# Designing a nanobody against a DUF86 protein

The target is a DUF86 domain-containing protein from Eubacteriales.

Target sequence: MPRIEDSERDINIISHILDYCRDIETTHAEFSRSKEKFFLTRTYQNAVGMCVLQIGELVKHLSPAFTKAHPSIDWRSAARARDIYAHHYGRMDFEIAWETATTVIDELTAFCEEYLS

Starting nanobody, numbered sequentially along the chain: EVQLVESGGGLVQPGGSLRLSCAASGFIFYRYPMSWVRQAPGKGLEWVSYISAGGGTINYADSVKGRFTISRDNSKNTLYLQMNSLRAEDTASYYCARISYVTGEPSVWGQGTLVTVSS

Folding the sequences together gives this model.
């Protein structure tokens, strides 16, 4: 259940974040959630990266009151996750990109689903 | 239906060891942080240990640090608590709990398993 102090704008932002999280889950399913395939497959990387970029932008628009009320998520790290993907694929740390696409997204997905239920 | 089922409790002598297990079902176990919480007879709840969803962050109450080890096997949907160097004051019902990302507090509880440390 949304908390009483949360704005309708924050609720809408969380809903859109969840949509992108679910798109990442669909992408993982298409590639068997394979770390090796992620490292080797540009289309996998790009599909996840687009979603991560959108999630990071949405997180930046959450009110300070919302992020303060929900400290179980590291909102600063979630917002900066886009930077990992936005710095392109030259010397990208694929281990960090994979961790973002799996662990960070799994936690954010669980939060969003619980919050909106 | 979300369920947490603890097992492994029993009677043990001081200085002994026990391993508790918590079987999870009805939710995506690897996505959620988990805790052990205990309640001594006639007392309130005492948080024991926390483990993050991926297992990368672990915390212990001072009363158990160095003696207890929390772990999880996400492939088996199971949380564990290894309890070593048990003391009489560890006597309690031990509960497995799923931690809410929204509140940061336990939101789903098991039925508990009793650990009695007695000579």
């Amino acid at each position: 259940m949304p908390r009483i102090e949360d704005s309708e704008r924050d609720i809408n932002i969380i809903s859109h974040i969840l949509d992108y999280c679910r798109d990442i889950e669909t992408t993982h399913a298409e590639f068997s959630r394979s770390k090796e395939k992620f490292f080797l497959t540009r289309t996998y990387q790009n599909a996840v990266g687009m979603c991560v970029l959108q999630i990071g932008e949405l997180v930046k628009h959450l009110s300070p009151a919302f992020t303060k009320a929900h400290p179980s998520i590291d909102w600063r790290s979630a917002a900066r996750a886009r930077d990992i993907y936005a710095h392109h694929y030259g010397r990208m740390d694929f281990e960090i990109a994979w961790e973002t696409a799996t662990t960070v997204i799994d936690e954010l997905t669980a939060f969003c689903e619980e919050y909106l239920s | 239906e979300v369920q947490l089922v603890e097992s492994g409790g029993g009677l043990v002598q001081p200085g002994g060891s026990l391993r508790l297990s918590c079987a999870a079902s009805g939710f995506i176990f690897y996505r959620y942080p988990m805790s052990w919480v205990r309640q001594a007879p006639g007392k309130g709840l005492e948080w024991v240990s926390y483990i993050s969803a991926g297992g990368g962050t672990i915390n212990y109450a001072d009363s158990v640090k160095g003696r207890f080890t929390i772990s999880r096997d996400n492939s088996k949907n199971t949380l564990y608590l290894q309890m070593n160097s048990l003391r009489a004051e560890d006597t309690a019902s031990y509960y497995c709990a799923r931690i809410s990302y929204v509140t940061g507090e336990p939101s789903v509880w098991g039925q508990g398993t009793l650990v009695t440390v007695s000579s």

All structures and outcomes here are computed predictions, and none has been tested in the laboratory.

## The CDR3 loop

What does Y101M+T103S do to the starting nanobody?

Prediction: The modelled interface improves. Binder Y101 lies against target I73, E107, A110 and F111, with backbone hydrogen bonds to S72 and E114. Methionine keeps all of these and also packs against target S72, so this partly nonpolar patch seems not to need an aromatic ring. Binder residue 103 makes no lasting contact before or after.

Elsewhere, binder R31 trades a salt bridge with target D106 for one with E113, and binder A53 gains a backbone hydrogen bond to target E107. Neither change can be credited alone. Both carry forward into the baseline, the best design so far.

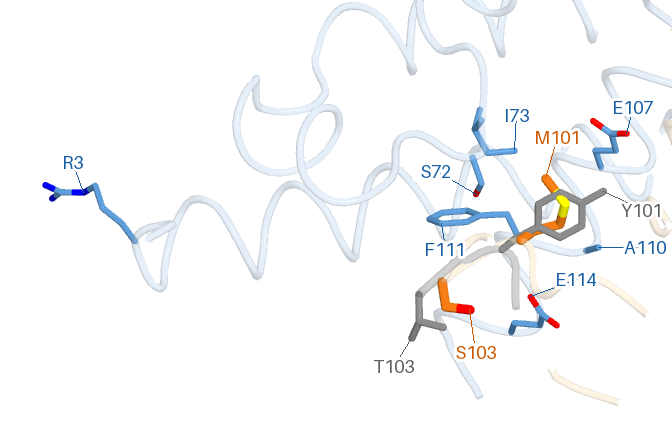
Y101M+T103S near target S72, I73, E107, A110, F111 and E114, with old side chains gray, new ones orange and target residues blue. Here and below, any dashes link polar atoms that lie close in one sampled model; the text counts only contacts that most of the models share.

## CDR1 and neighbouring CDR2

How does the baseline respond to R31K?

Prediction: The modelled interface deteriorates sharply. Binder R31 rests on target D106 and T109 and forms a salt bridge with E113, whereas the lysine design has no reliable pose. Positive charge alone is evidently insufficient. Arginine's longer reach and flat guanidinium group may suit this acidic surface better.

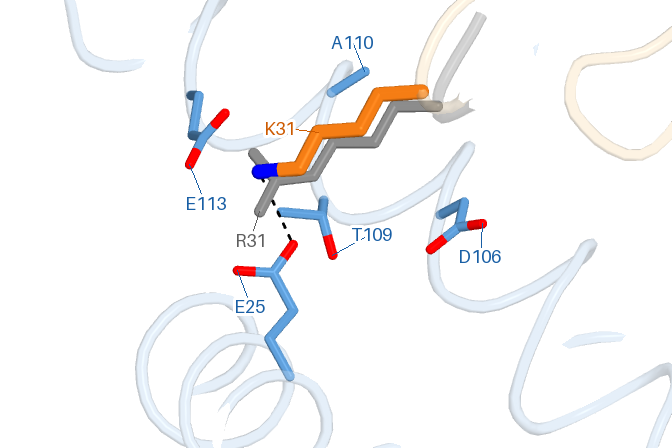
R31K near target E25, D106, T109 and E113.

What happens with Y30N?

Prediction: There is a large deterioration in the modelled interface. Binder Y30 packs against target R33 and D106, and with asparagine the nanobody cannot be placed confidently. A short amide probably cannot cover the surface that the ring does.

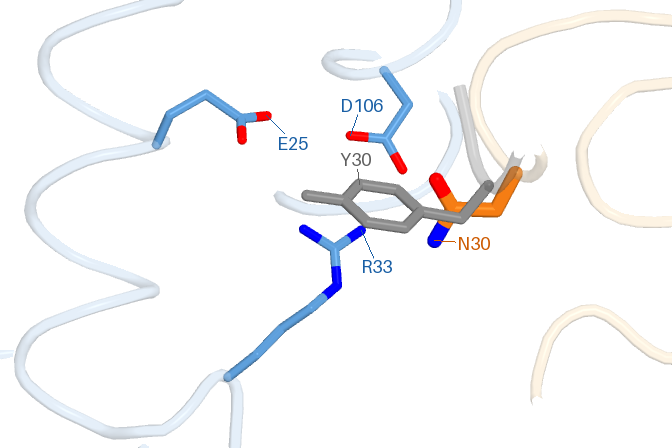
Y30N near target E25, R33 and D106.

What follows from Y32I+A53L?

Prediction: The modelled interface deteriorates severely, leaving no dependable pose. In the baseline, binder Y32 lies on target A110, while binder A53 touches target E107 and hydrogen-bonds to it through the backbone. Isoleucine removes a broad ring, and leucine may crowd a close approach. Either could be responsible.

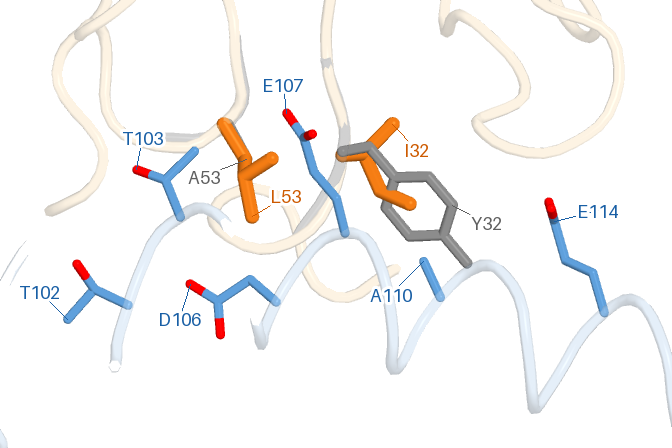
Y32I+A53L laid onto the earlier design's pose, near target T103, D106, E107, A110 and E114.

What is the effect of A53G?

Prediction: The modelled interface deteriorates. Binder G53 keeps neither the packing nor the backbone hydrogen bond that alanine makes with target E107. Glycine has the backbone groups for that bond, so alanine's methyl may help by making contact and restraining the loop. The baseline keeps A53.

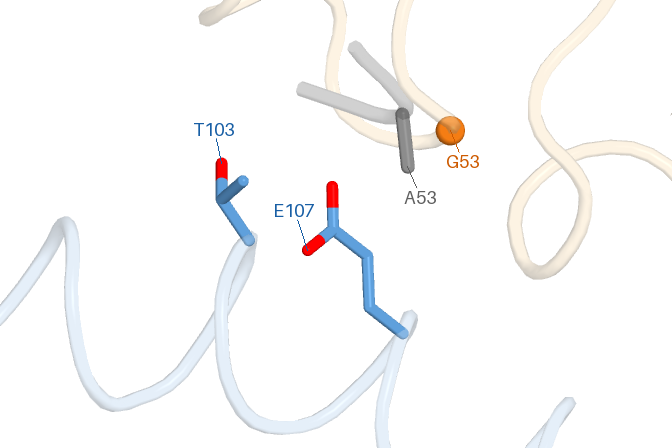
A53G near target T103 and E107.

## CDR3 beside the target's C-terminal helix

How does V102R fare?

Prediction: The modelled interface deteriorates greatly. Binder V102 nestles against target F111, E114 and Y115, and the arginine design has no trustworthy pose. Although target E114 offers an opposite charge, the flanking aromatic rings probably favor a nonpolar partner.

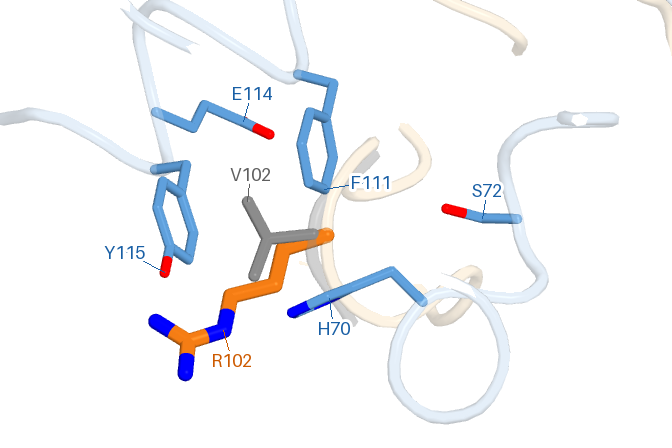
V102R laid onto the earlier design's pose, near target H70, F111, E114 and Y115.

## CDR1 and the acidic surface

What does Y30M+R31S do?

Prediction: A steep deterioration of the modelled interface follows, and the pose becomes uncertain. The changes remove both the binder ring lying on target R33 and D106 and the arginine paired with target E113. Serine is short and uncharged, and methionine lacks a flat face, but their effects cannot be separated here.

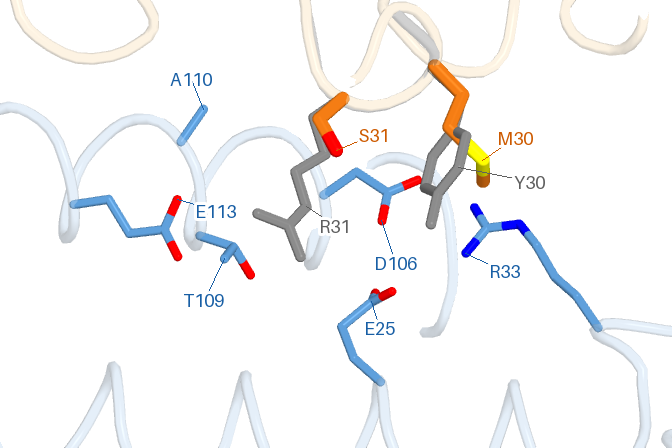
Y30M+R31S laid onto the earlier design's pose, near target E25, R33, D106, T109 and E113.

Where does R31Q leave the design?

Prediction: The modelled interface deteriorates, and no pose is well supported. Glutamine can donate hydrogen bonds but cannot reproduce binder R31's salt bridge with target E113. Together with R31K, this suggests that arginine's shape and charge both matter. The contacts do not explain why glutamine costs less than lysine.

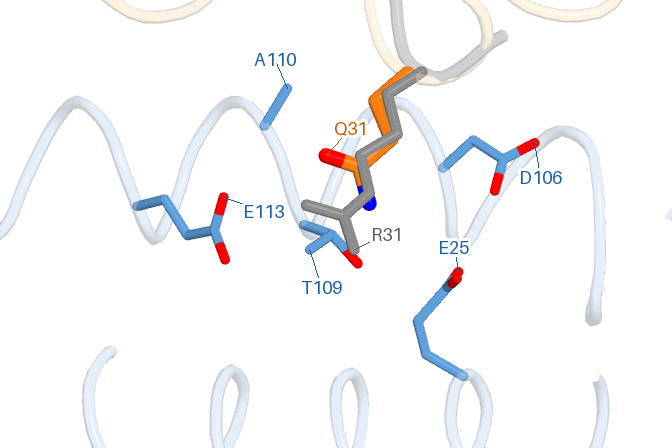
R31Q near target E25, D106, T109 and E113.

What comes of Y30K?

Prediction: The modelled interface deteriorates heavily, with no settled pose. Lysine could in principle pair with target D106, but it also brings positive charge toward target R33. Binder Y30 packs on both, and its neutral ring may be the better fit for such mixed surroundings.

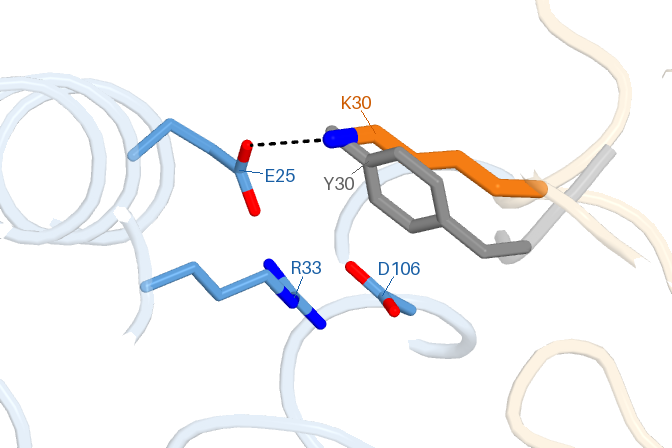
Y30K near target E25, R33 and D106.

## The CDR3 tip and the CDR1 flank

How does V102M compare with the baseline?

Prediction: The modelled interface is essentially unchanged. Binder M102 touches target F111, E114 and Y115, just as valine does. Given the result with arginine, the site appears to accept extra length if the side chain stays nonpolar. With nothing gained, the baseline retains V102.

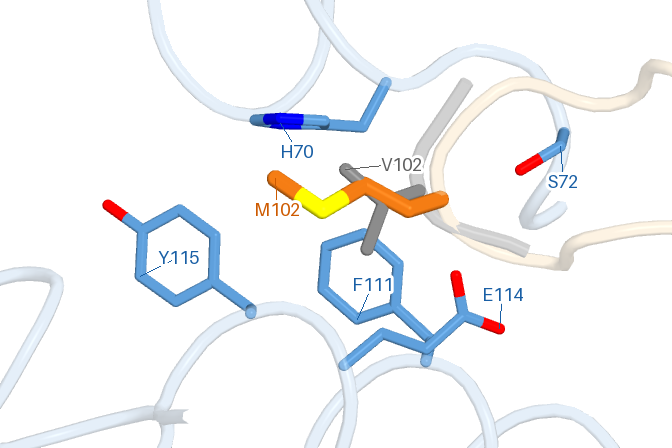
V102M near target H70, F111, E114 and Y115.

What happens with I28T+M101Y?

Prediction: The modelled interface deteriorates, and its pose is in doubt. Binder I28 has no regular target contact, while binder M101 packs on target S72, I73, E107, A110 and F111. The result is consistent with methionine suiting this patch better than tyrosine, although the accompanying threonine prevents a clean comparison.

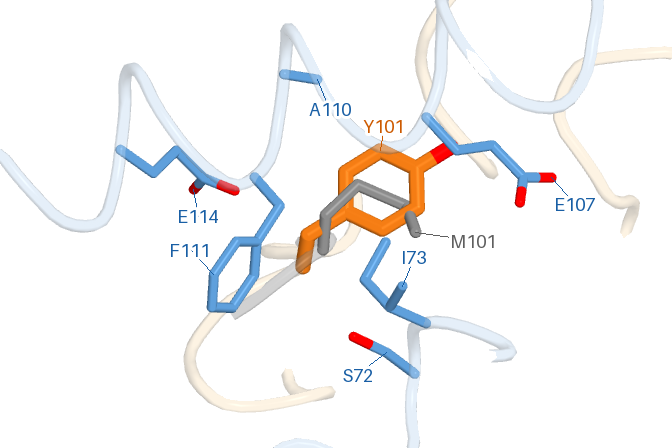
M101Y near target S72, I73, E107, A110, F111 and E114.

What is the outcome of Y30F+G104Y?

Prediction: The modelled interface deteriorates drastically, without a credible pose. Phenylalanine preserves the binder ring that meets target R33 and D106 but lacks its hydroxyl. Binder G104 only grazes target S72, and a tyrosine there could crowd or reshape CDR3. This pair therefore cannot show whether the hydroxyl at position 30 is needed.

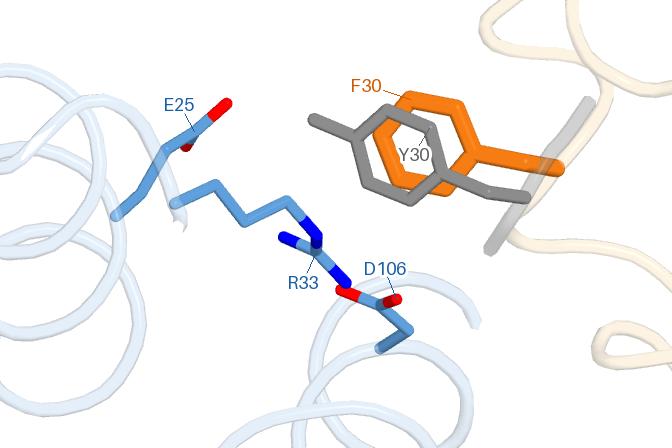
Y30F near target E25, R33 and D106.

And what of Y30S?

Prediction: Deterioration of the modelled interface is large, and the nanobody's placement is unresolved. Serine offers a hydroxyl close to the backbone, but no ring to lie against target R33 and D106. A hydroxyl without tyrosine's reach and surface seems inadequate.

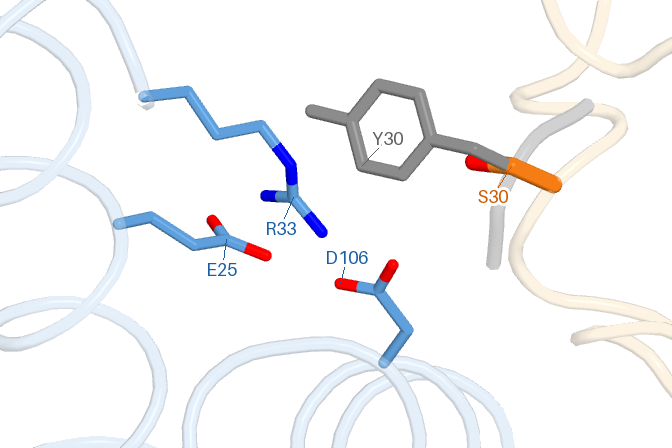
Y30S near target E25, R33 and D106.

What does I28A do?

Prediction: The modelled interface improves. Neither isoleucine nor alanine at this CDR1 position holds a target contact, yet binder R98 in CDR3 gains a salt bridge with target E114. The effect is presumably indirect, perhaps a shift in how the loops sit. A28 joins the baseline.

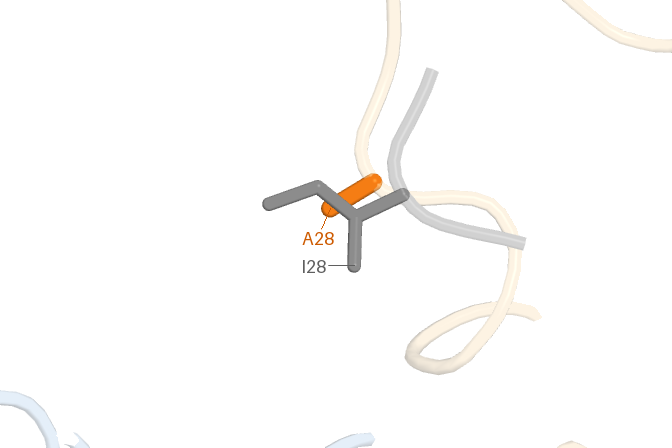
Close-up of I28A, with no target residue near enough to be drawn.

How does this baseline take Y30Q?

Prediction: The modelled interface deteriorates. Binder Y30 now hydrogen-bonds to target E25 and packs on D106, whereas glutamine merely brushes D106. Binder P33 also loses its packing on target E107, and target E114 loses both the salt bridge from binder R98 and a backbone hydrogen bond from binder V102. The tyrosine may thus help seat the whole nanobody.

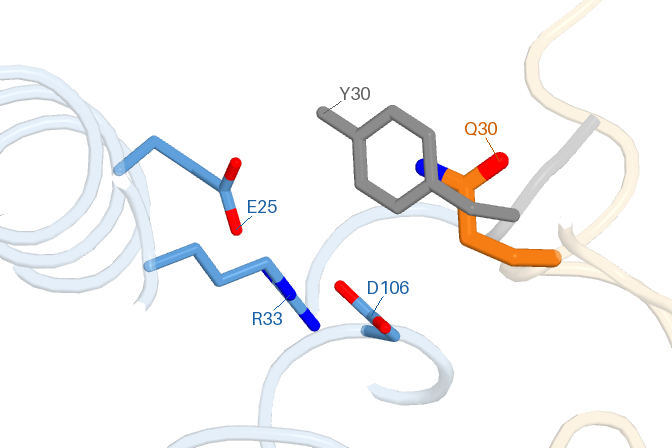
Y30Q near target E25, R33 and D106.

What results from Y30D+R31K?

Prediction: The modelled interface deteriorates sharply, and no convincing pose emerges. Aspartate would put negative charge where binder Y30 meets the acidic target residues E25 and D106. Lysine replaces the arginine that bridges to target E113, a change already costly alone, so aspartate's share is unknown.

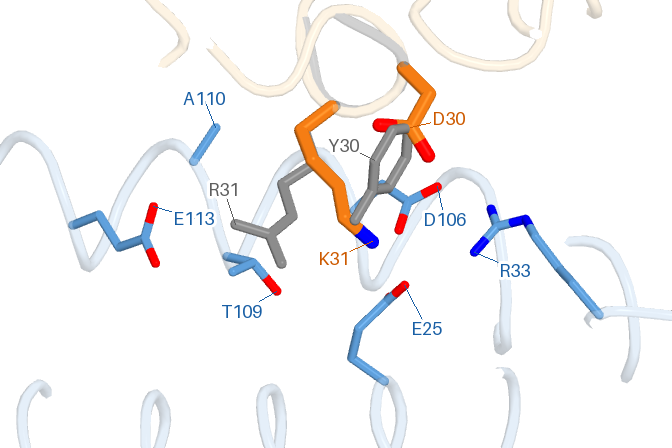
Y30D+R31K laid onto the earlier design's pose, near target E25, R33, D106, T109 and E113.

## The base of CDR3 and target E114

What is the effect of P106F?

Prediction: The modelled interface improves greatly. Binder residue 106 has no persistent target contact as either proline or phenylalanine. Binder M101, however, gains packing on target E114 and gives up packing on S72. That small shift hardly explains the size of the gain. Releasing proline's backbone constraint, or adding a ring that packs within the nanobody, may position CDR3 better. F106 enters the baseline.

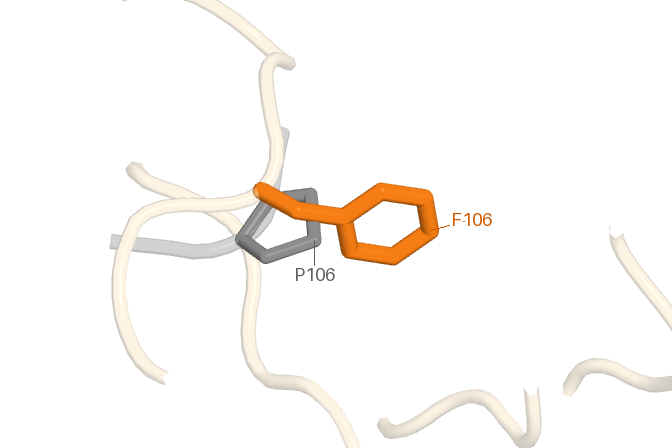
Close-up of P106F, with no target residue within drawing range.

How does Y32L+R98K fare?

Prediction: The modelled interface deteriorates. Binder Y32 packs on target A110 and hydrogen-bonds to E114, while leucine only skims A110 and has no hydroxyl to offer. Binder R98 has just a faint contact with target E114 in this baseline, and lysine holds none. Target E114 also loses packing from binder M101 and a backbone hydrogen bond from binder V102. Losing the tyrosine is a plausible cause, but the changes are not tested separately, and neither is kept.

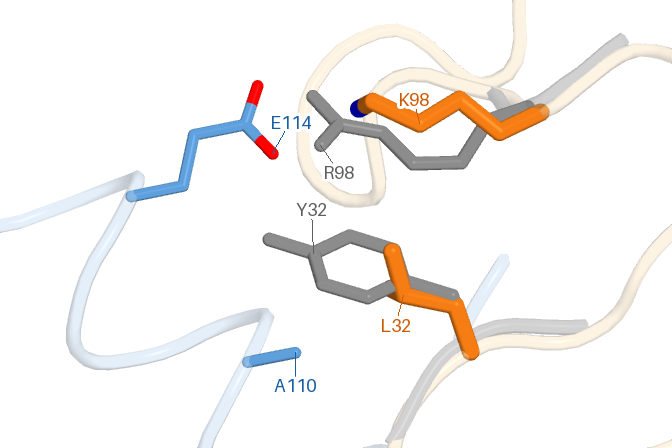
Y32L+R98K near target A110 and E114.

## The resulting nanobody

The best design overall carries I28A+Y101M+T103S+P106F. Its modelled interface is greatly improved over the start and is predicted with confidence.

Final sequence: EVQLVESGGGLVQPGGSLRLSCAASGFAFYRYPMSWVRQAPGKGLEWVSYISAGGGTINYADSVKGRFTISRDNSKNTLYLQMNSLRAEDTASYYCARISMVSGEFSVWGQGTLVTVSS

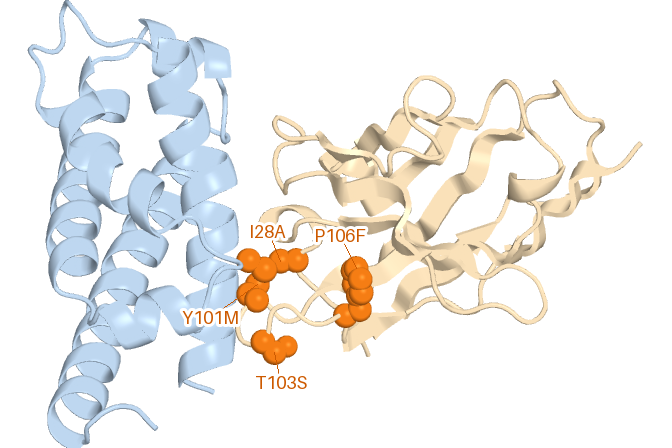
The whole final complex, with the target pale blue, the binder pale orange and the side chains that differ from the start as orange spheres.

## What this target wants from a binder

The predictions favor a binder that lies along the target's C-terminal helical surface, from T103 to Y115, pairing with its acidic residues and covering the nonpolar patches between them.

In CDR1, they favor tyrosine at binder position 30, against target R33 and D106, and arginine at 31, forming salt bridges with target E25 and E113. Every design that replaces either fares worse, even with lysine at 31. Binder Y32 supplies a ring for target A110 and a hydroxyl for E114, though it is never changed alone. In CDR2, alanine is preferred to glycine at binder position 53, beside target E107.

In CDR3, the predictions favor nonpolar side chains at the tip. Binder M101 covers target E107, A110 and F111, while valine or methionine at 102 lies against target F111 and Y115, where arginine is best avoided. Target E114 is a hub, hydrogen-bonding to binder Y32 and S100 and to the backbone of M101 and V102.

Designs that add bulk at binder position 53 or 104 also fare poorly, though only in combination with other changes. Away from the contact surface, the predictions favor binder A28 and especially F106, probably for the way they arrange the loops that do meet the target.